# Designing an antibody Fv against an excisionase-like protein

The target is an excisionase-like protein from Edwardsiella tarda.

Target sequence: MQKLLKLKEWNEQQPVKRCYGYILKAIKRGDIFPPPIKFGKEWCFEEKATYRMLTKRTSLMERINGETKKQRQ

Starting Fv, numbered sequentially along each chain: VH: EVQLVESGGGLVKPGGSLKLSCAASGFTFSSYSMSWVRQTPEKRLEWVAMIVGGSSTTYYPDSVKGRFTISRDNAKNTLYLQMSSLRSEDTAMYYCARHTLFLPMDYWGQGTLVTVSA VL: DIQMTQSPASQSASLGESVTITCLASQTVVSNLAWYQQKPGKSPQLLIYAASNLADGVPSRFSGSGSGTKFSFKISSLQAEDFVSYYCQQGFDSPLTFGGGTKLEIK

Co-folded model of the target and the binder:
């Protein structure tokens, strides 16, 4: 189920709340996926939009398993 | 299966009015943002209205702002476009489209033709 | 408004060849760029979203790339059904705007 959130609403739902300037830079760098859209003066986000760098913390289990694989090799 | 069926197109004189409908089925209509997109005789695509899912917020390009009104009736699973002060430049095939997770339009209806001619 | 300049307007090619279509945005759209296919007499169909992601059910011979202002759409190993029209669309800033289209014709 998809819902568009305004920037303030979306930010409040993130694990780490960030200031407006940080979010603008992240938008312009393409760090947020799916990408938000600007309607007039407002940024609108899909509800499931997240930071790409945060999503690249794919899982703690993958990082732990990567260290275990090094030991096995 | 997602279906969108437009109706209400026709021939109208400049300055006239017309109301388009789009019947939606196969998905939770009220949860999705919806748009009207038109295609001119020259085959150019132009977005003309959006209504946000889960709200009454609407957006329009300047070319139609003040003349066109998008609305929805969630109980009837129907999207509307009220057009007024029609001009010859508004002649186009009008498509109803559903926005996806990433805001492109993943399902389009077959279109309804609007012809504005003196 | 962000203007999308799509080129070429038309392109001839043979079955099994590859083609590349380009869209240039007048301002950055970051990666919020979609590609649509339109068969004659039909509505557009989404092929690619967020510049490079294939929509569900789209064959892998279709691909997209780019970010910022320059985007490419490639069809590898052209099939008979691919000789139709294609459009890009930016979704970064309203109004949502489309490229002028590319008609792909069999040689």
């Amino acid at each position: 189920m998809q819902k568009l959130l305004k920037l303030k609403e979306w930010n409040e739902q993130q694990p780490v709340k960030r200031c407006y300037g940080y979010i603008l830079k992240a938008i312009k760098r393409g760090d947020i996926f799916p990408p938000p859209i600007k309607f007039g003066k407002e940024w609108c986000f899909e509800e499931k939009a997240t930071y790409r760098m945060l999503t690249k913390r794919t899982s703690l289990m993958e990082r732990i398993n990567g260290e275990t694989k090094k030991q096995r090799q | 299966e997602v279906q969108l069926v437009e109706s209400g197109g026709g021939l109208v004189k400049p300055g006239g009015s017309l109301k388009l409908s789009c019947a939606a089925s196969g998905f939770t209509f009220s949860s999705y943002s919806m748009s009207w997109v038109r295609q001119t005789p020259e085959k150019r695509l132009e977005w003309v209205a959006m209504i946000v899912g889960g709200s009454s917020t609407t957006y329009y390009p300047d070319s139609v702002k003040g003349r066109f009104t998008i609305s929805r009736d969630n109980a009837k699973n129907t999207l509307y476009l009220q057009m007024s002060s029609l001009r010859s430049e508004d002649t186009a095939m009008y498509y109803c489209a559903r926005h996806t997770l990433f805001l492109p339009m993943d399902y389009w209806g077959q279109g309804t033709l609007v012809t504005v001619s003196a | 408004d962000i203007q999308m300049t799509q080129s070429p307007a038309s392109q001839s090619a043979s079955l099994g060849e590859s083609v590349t279509i380009t869209c240039l945005a007048s301002q950055t759209v970051v990666s919020n760029l979609a590609w649509y296919q339109q068969k004659p007499g039909k509505s557009p169909q989404l092929l690619i979203y967020a510049a490079s992601n294939l929509a569900d059910g789209v064959p892998s011979r279709f691909s997209g790339s780019g970010s910022g202002t320059k985007f490419s759409f490639k069809i590898s190993s052209l099939q008979a059904e691919d000789f139709v029209s294609y459009y890009c669309q930016q979704g970064f800033d309203s109004p949502l705007t489309f490229g002028g289209g590319t008609k792909l014709e069999i040689k």

All structures here are computed, so every effect on binding is a prediction rather than a measurement.

## CDR-H3 and the light-chain loops

Do heavy L101D and L103P, with light S31N and N32Q, raise predicted binding, lower it or leave it unchanged? They lower it sharply, and the mutant has no reliable pose. In the baseline, the best design so far, heavy L103 packs on target L4 and I37 and bonds to target E46 through its backbone. Proline lacks a backbone NH, and aspartate at heavy 101 brings negative charge near that same glutamate. Either could hurt, though the light substitutions cannot be excluded: N32 rests on target P35, while S31 has no lasting contact.

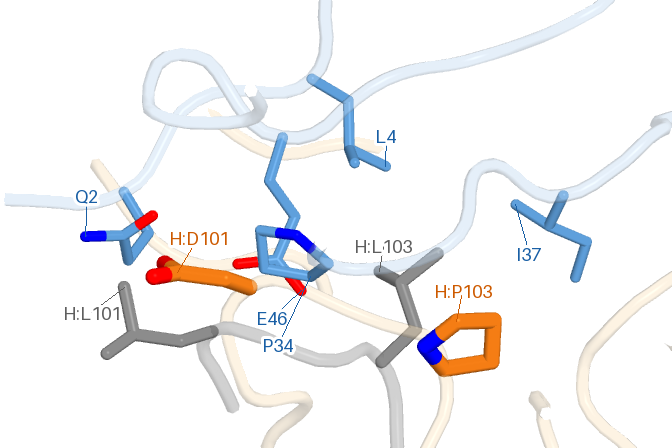
Heavy L101D and L103P, overlaid on the earlier pose near target L4, I37 and E46, with old side chains gray, new ones orange and target residues blue. Dashes in these pictures mark polar contacts in a single prediction; a bond that most other predictions lack is treated as absent in the text.

Is a mutant with light G91E and S94V predicted to lose affinity? Yes, and no convincing pose emerges. Light S94 packs on target F39 and hydrogen-bonds to the backbone of target K38 and G40. Valine has no hydroxyl to offer, while glutamate at light 91 would put charge beside nonpolar target P36 and I37. We keep the baseline.

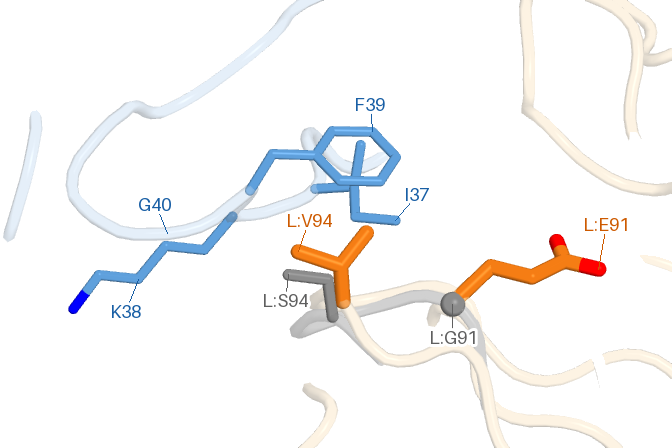
Light S94V and G91E, overlaid on the earlier pose beside target I37, K38, F39 and G40.

Are heavy L103F and light G91L likely to harm binding? No, they are likely beneficial, and both enter the baseline. Heavy F103 keeps the packing on target L4 and I37 and adds packing on target E46, although heavy 102 and 103 lose their backbone bonds to it. Light L91 only grazes the target, as glycine did. Heavy Y59 gains target C44, and light L96 shifts from target I37 to F39. The larger ring may fill this hydrophobic patch better, but neither substitution is tested alone.

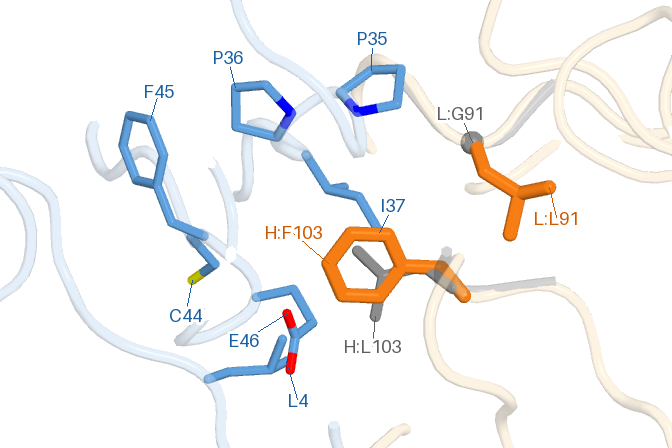
Heavy L103F and light G91L with target L4, P36, I37 and E46.

## CDR-H2 and its neighbors

Which way does predicted binding move with heavy V52R and light V30I? Far down, with no dependable pose. Heavy V52 lies against target L4, and light V30 against target K28. Isoleucine is a modest change, so a long, charged arginine beside a leucine is the likelier culprit.

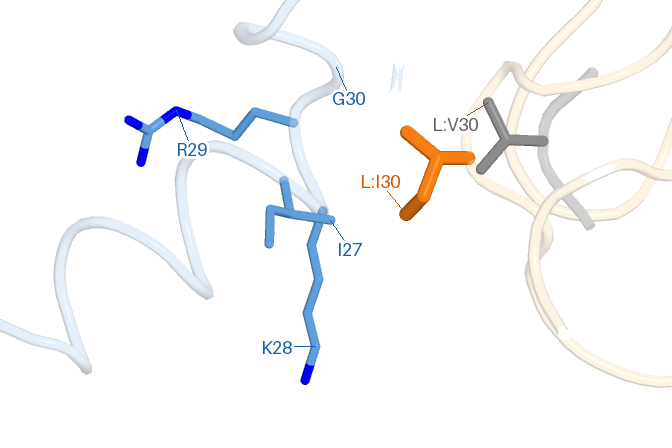
Light V30I near target I27, K28, R29 and G30.

Do heavy S31I and F102Y cost any predicted affinity? No, it is roughly preserved, and the baseline stays. Heavy S31 only brushes target Q2, whereas isoleucine packs on target M1, to no evident benefit. Heavy Y102 covers target F33 and P34 just as phenylalanine does, suggesting that the ring does the work.

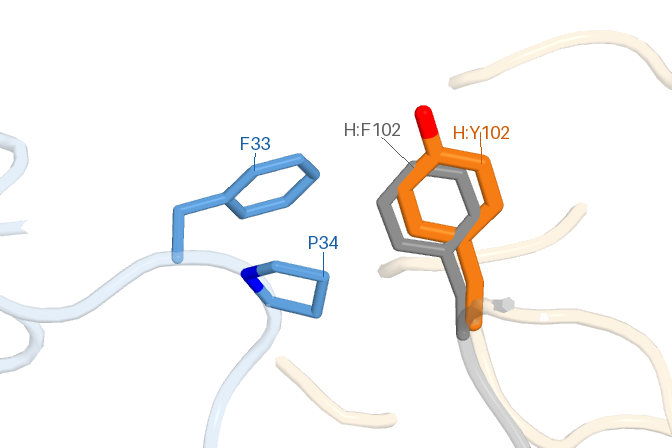
Heavy F102Y with target F33 and P34.

Should we expect harm from heavy Y59F and light S94E? Yes, severe harm, and the model cannot settle on a pose. Heavy Y59 packs on target F39 and C44 and hydrogen-bonds to target E42, a bond phenylalanine's side chain cannot make. Glutamate at light 94 may also crowd the spot where serine pairs backbone to backbone with target K38.

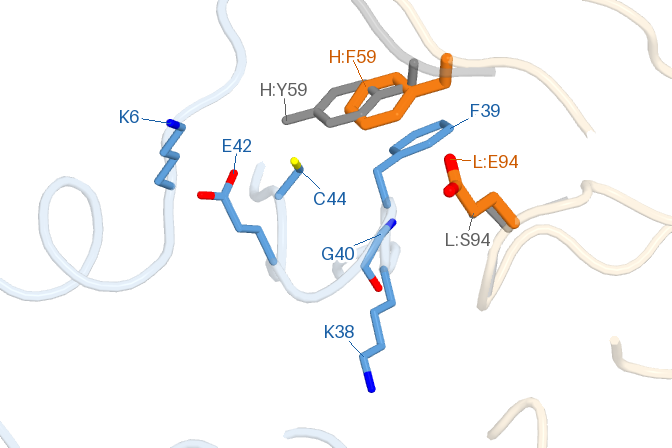
Light S94E and heavy Y59F near target K38, F39, E42 and C44.

## Around target E46 and F39

Is predicted binding higher, lower or the same with heavy L101T and P104A? Higher, so both are carried forward. Leucine merely packs on target E46, while threonine hydrogen-bonds to it, a natural match for a carboxylate. Heavy F102 regains its backbone bond to that glutamate and reaches target P35. Light N32 bonds to the backbone of target P36, though light A50 leaves target F33. Heavy 104 makes no lasting contact either way, but removing proline may help the loop adjust.

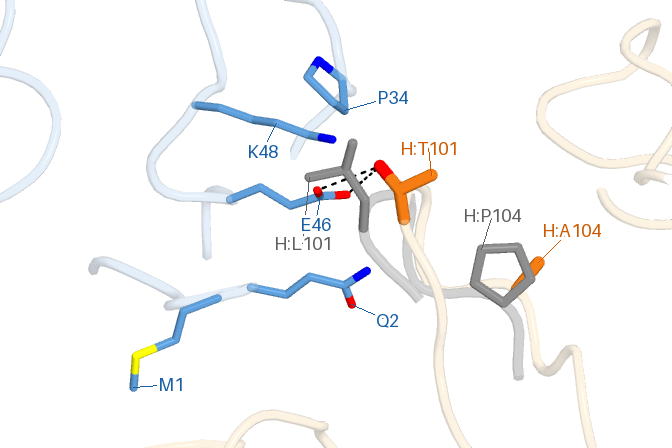
Heavy L101T and P104A with target P34, E46 and K48.

Does modeled affinity fall with heavy G54F and light S94M? Yes, steeply, and the pose becomes uncertain. Heavy G54 has no regular target contact, though replacing glycine could distort its loop. Methionine at light 94 adds bulk and removes the hydroxyl where serine bonds to the backbone of target G40. The baseline stands.

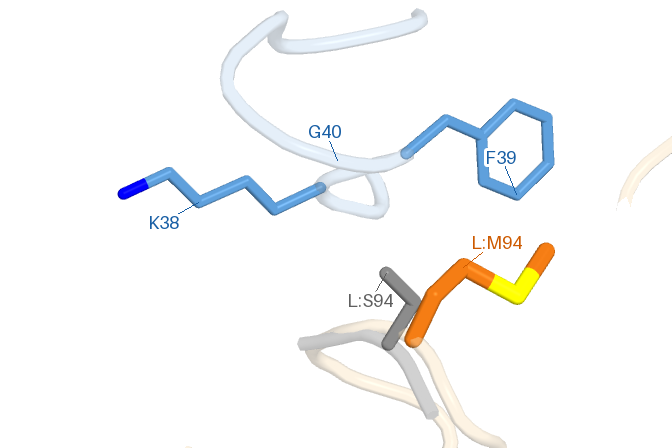
Light S94M beside target K38, F39 and G40.

Are heavy Y59R and F102M likely to be damaging? Yes, very, and no trustworthy pose is found. The baseline sets heavy Y59 against target F39 and C44, and heavy F102 against target F33, P34 and P35. Flat rings suit aromatic and proline surfaces, and flexible side chains probably replace them poorly.

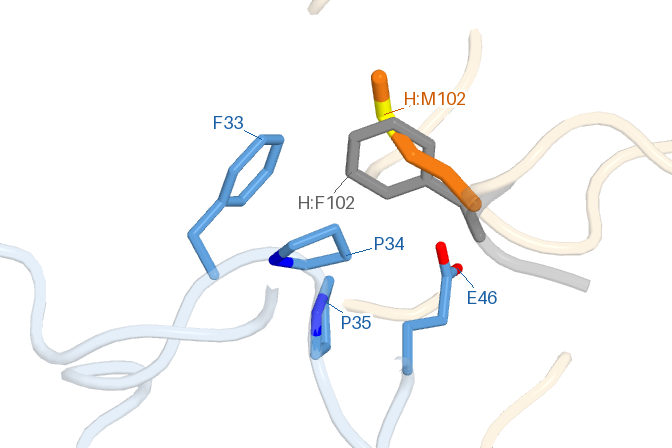
Heavy F102M near target F33, P34, P35 and E46.

What happens to predicted binding with heavy S33W, T101V and F103Y plus light N32F? It drops greatly, without a credible pose. Valine resembles threonine but lacks the hydroxyl to bond with target E46. Tryptophan adds bulk near target L4, tyrosine brings a polar group toward target L4 and I37, and light F32 lacks an amide for the backbone of target P36. We cannot apportion the blame.

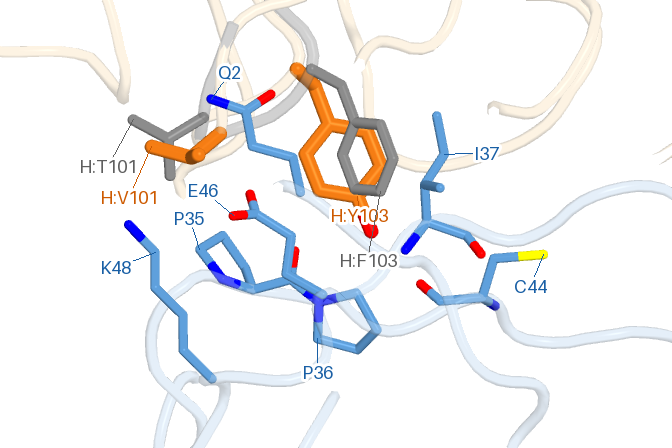
Heavy F103Y and T101V, overlaid on the earlier pose near target I37, C44, E46 and K48.

Is affinity predicted to suffer with heavy Y32G, Y59R and T101F plus light N32Q? Yes, badly. Heavy R59 forms a salt bridge with target E42 but gives up target C44. Heavy F101 packs on target K48, and both heavy 101 and 102 lose their bonds to target E46. Heavy W47 leaves target F39 as heavy V52 reaches it. Heavy G32 loses a faint touch on target Q2, and light Q32 drops the bond to target P36. A new salt bridge apparently cannot repay these losses, so the baseline holds.

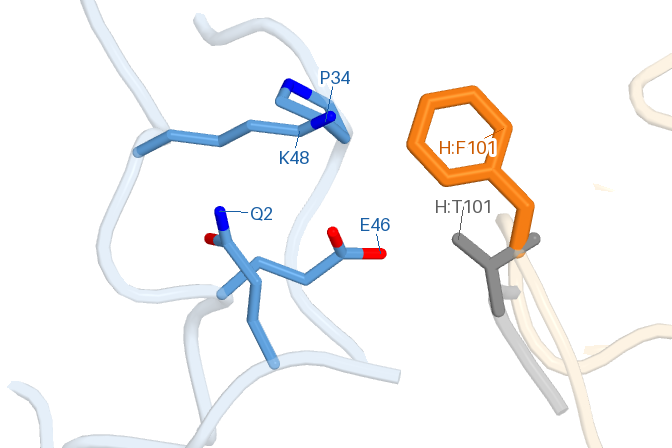
Heavy T101F with target Q2, P34, E46 and K48.

## The target's N-terminus and the surrounding loops

Would heavy S31A and light L91M be expected to hurt? No, they are likely neutral, and neither is kept. Alanine loosens the packing of heavy 31 on target M1, while heavy Y32 picks up that contact. Methionine at light 91 skims target I37 just as leucine does. Both positions seem fairly tolerant.

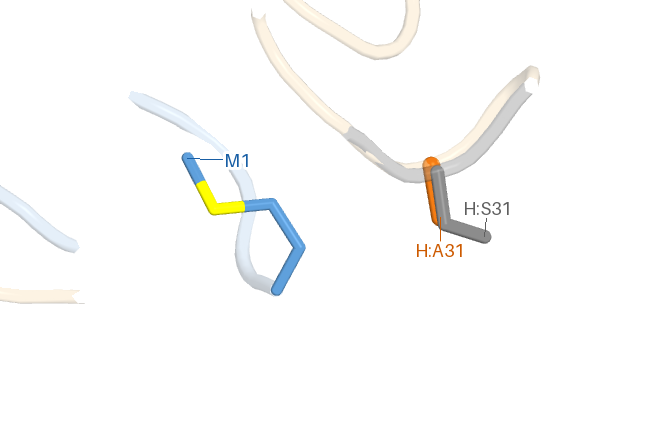
Heavy S31A beside target M1, with the earlier binder overlaid on the new pose.

How does predicted binding respond to heavy F29V, S33N and T100D plus light N32Q? It increases, and this mutant becomes the baseline. Heavy 33 goes from grazing target L4 to packing on it. Heavy 100 goes from brushing target Q2 to hydrogen-bonding with it, as suits a carboxylate facing an amide. These contacts plausibly explain the gain, since heavy 29 stays off the target and light Q32 keeps target P35 but loses the bond to P36. That glutamine also appears in earlier losing mutants, yet is tolerated here.

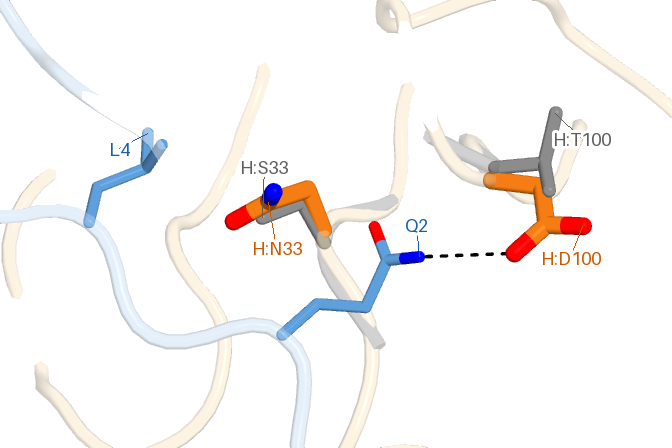
Heavy S33N and T100D with target Q2 and L4.

Do heavy T101A and light V30S weaken predicted affinity? Yes, so we keep neither. Heavy T101 now hydrogen-bonds to target E46 and K48, whereas alanine only packs on target P34. Heavy Y59 also loses its bond to target E42. Light S30 still packs on target K28 and adds bonds to the backbone of target I27 and K28, apparently too little compensation.

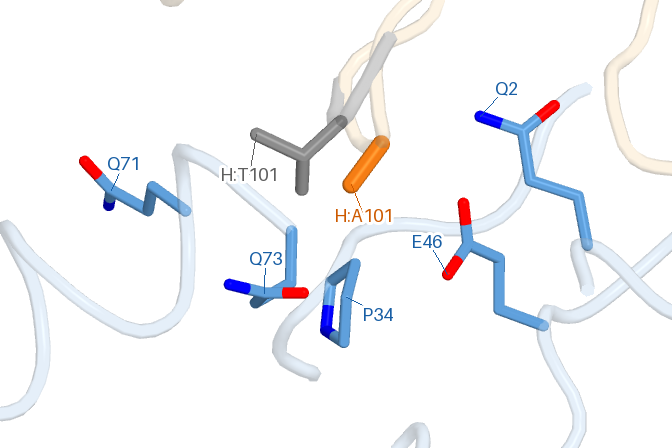
Heavy T101A near target Q2, P34 and E46, with the earlier binder overlaid on the new pose.

Are heavy D100T, T101L and F103L plus light S94A likely to impair binding? Yes, greatly, and no pose is well supported. The heavy substitutions restore the starting residues, removing the side chains that bond to target Q2, E46 and K48 and the ring on target L4 and I37. Alanine strips the hydroxyl from light 94, which may compound the loss.

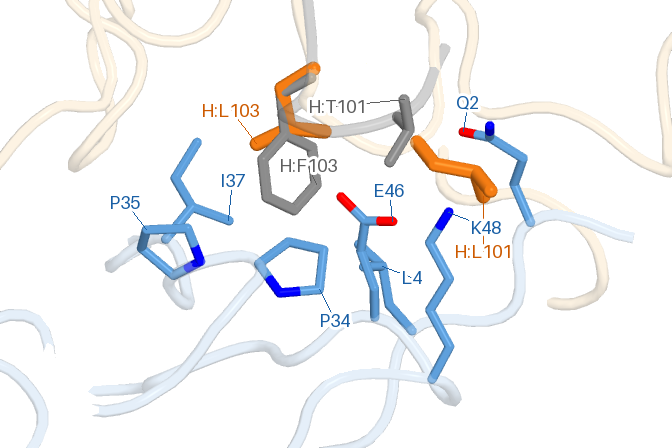
Heavy F103L and T101L, overlaid on the earlier pose near target L4, I37, E46 and K48.

## What this target asks of a binder

The best design carries heavy F29V, S33N, T100D, L101T, L103F and P104A, with light N32Q and G91L. It is predicted to bind far better than the start, with moderate confidence in the modeled interface.

Its sequence is: VH: EVQLVESGGGLVKPGGSLKLSCAASGFTVSSYNMSWVRQTPEKRLEWVAMIVGGSSTTYYPDSVKGRFTISRDNAKNTLYLQMSSLRSEDTAMYYCARHDTFFAMDYWGQGTLVTVSA VL: DIQMTQSPASQSASLGESVTITCLASQTVVSQLAWYQQKPGKSPQLLIYAASNLADGVPSRFSGSGSGTKFSFKISSLQAEDFVSYYCQQLFDSPLTFGGGTKLEIK

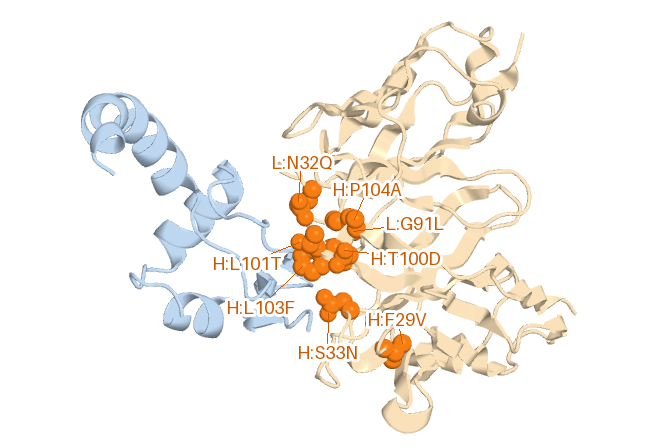
The final complex, with the target pale blue, the binder pale orange and side chains that differ from the start as orange spheres.

The predictions favor a CDR-H3 that is polar and then aromatic: aspartate at heavy 100 for target Q2, threonine at 101 for target E46 and K48, a ring at 102 over target F33 to P35, and phenylalanine at 103 on target L4 and I37. Around target L4 they favor compact side chains, heavy N33 and V52. Around target F39 they keep heavy W47, M50 and Y59, the last also bonding to target E42. Light F92 and S94 pair with the backbone of target K38, and F92 also covers target I27 and W43.

They argue against replacing light S94, heavy Y59 or heavy T101, since every mutant that does so fares worse, and against proline at heavy 103 or arginine at heavy 52. Because substitutions always come in groups, each of these preferences remains an inference.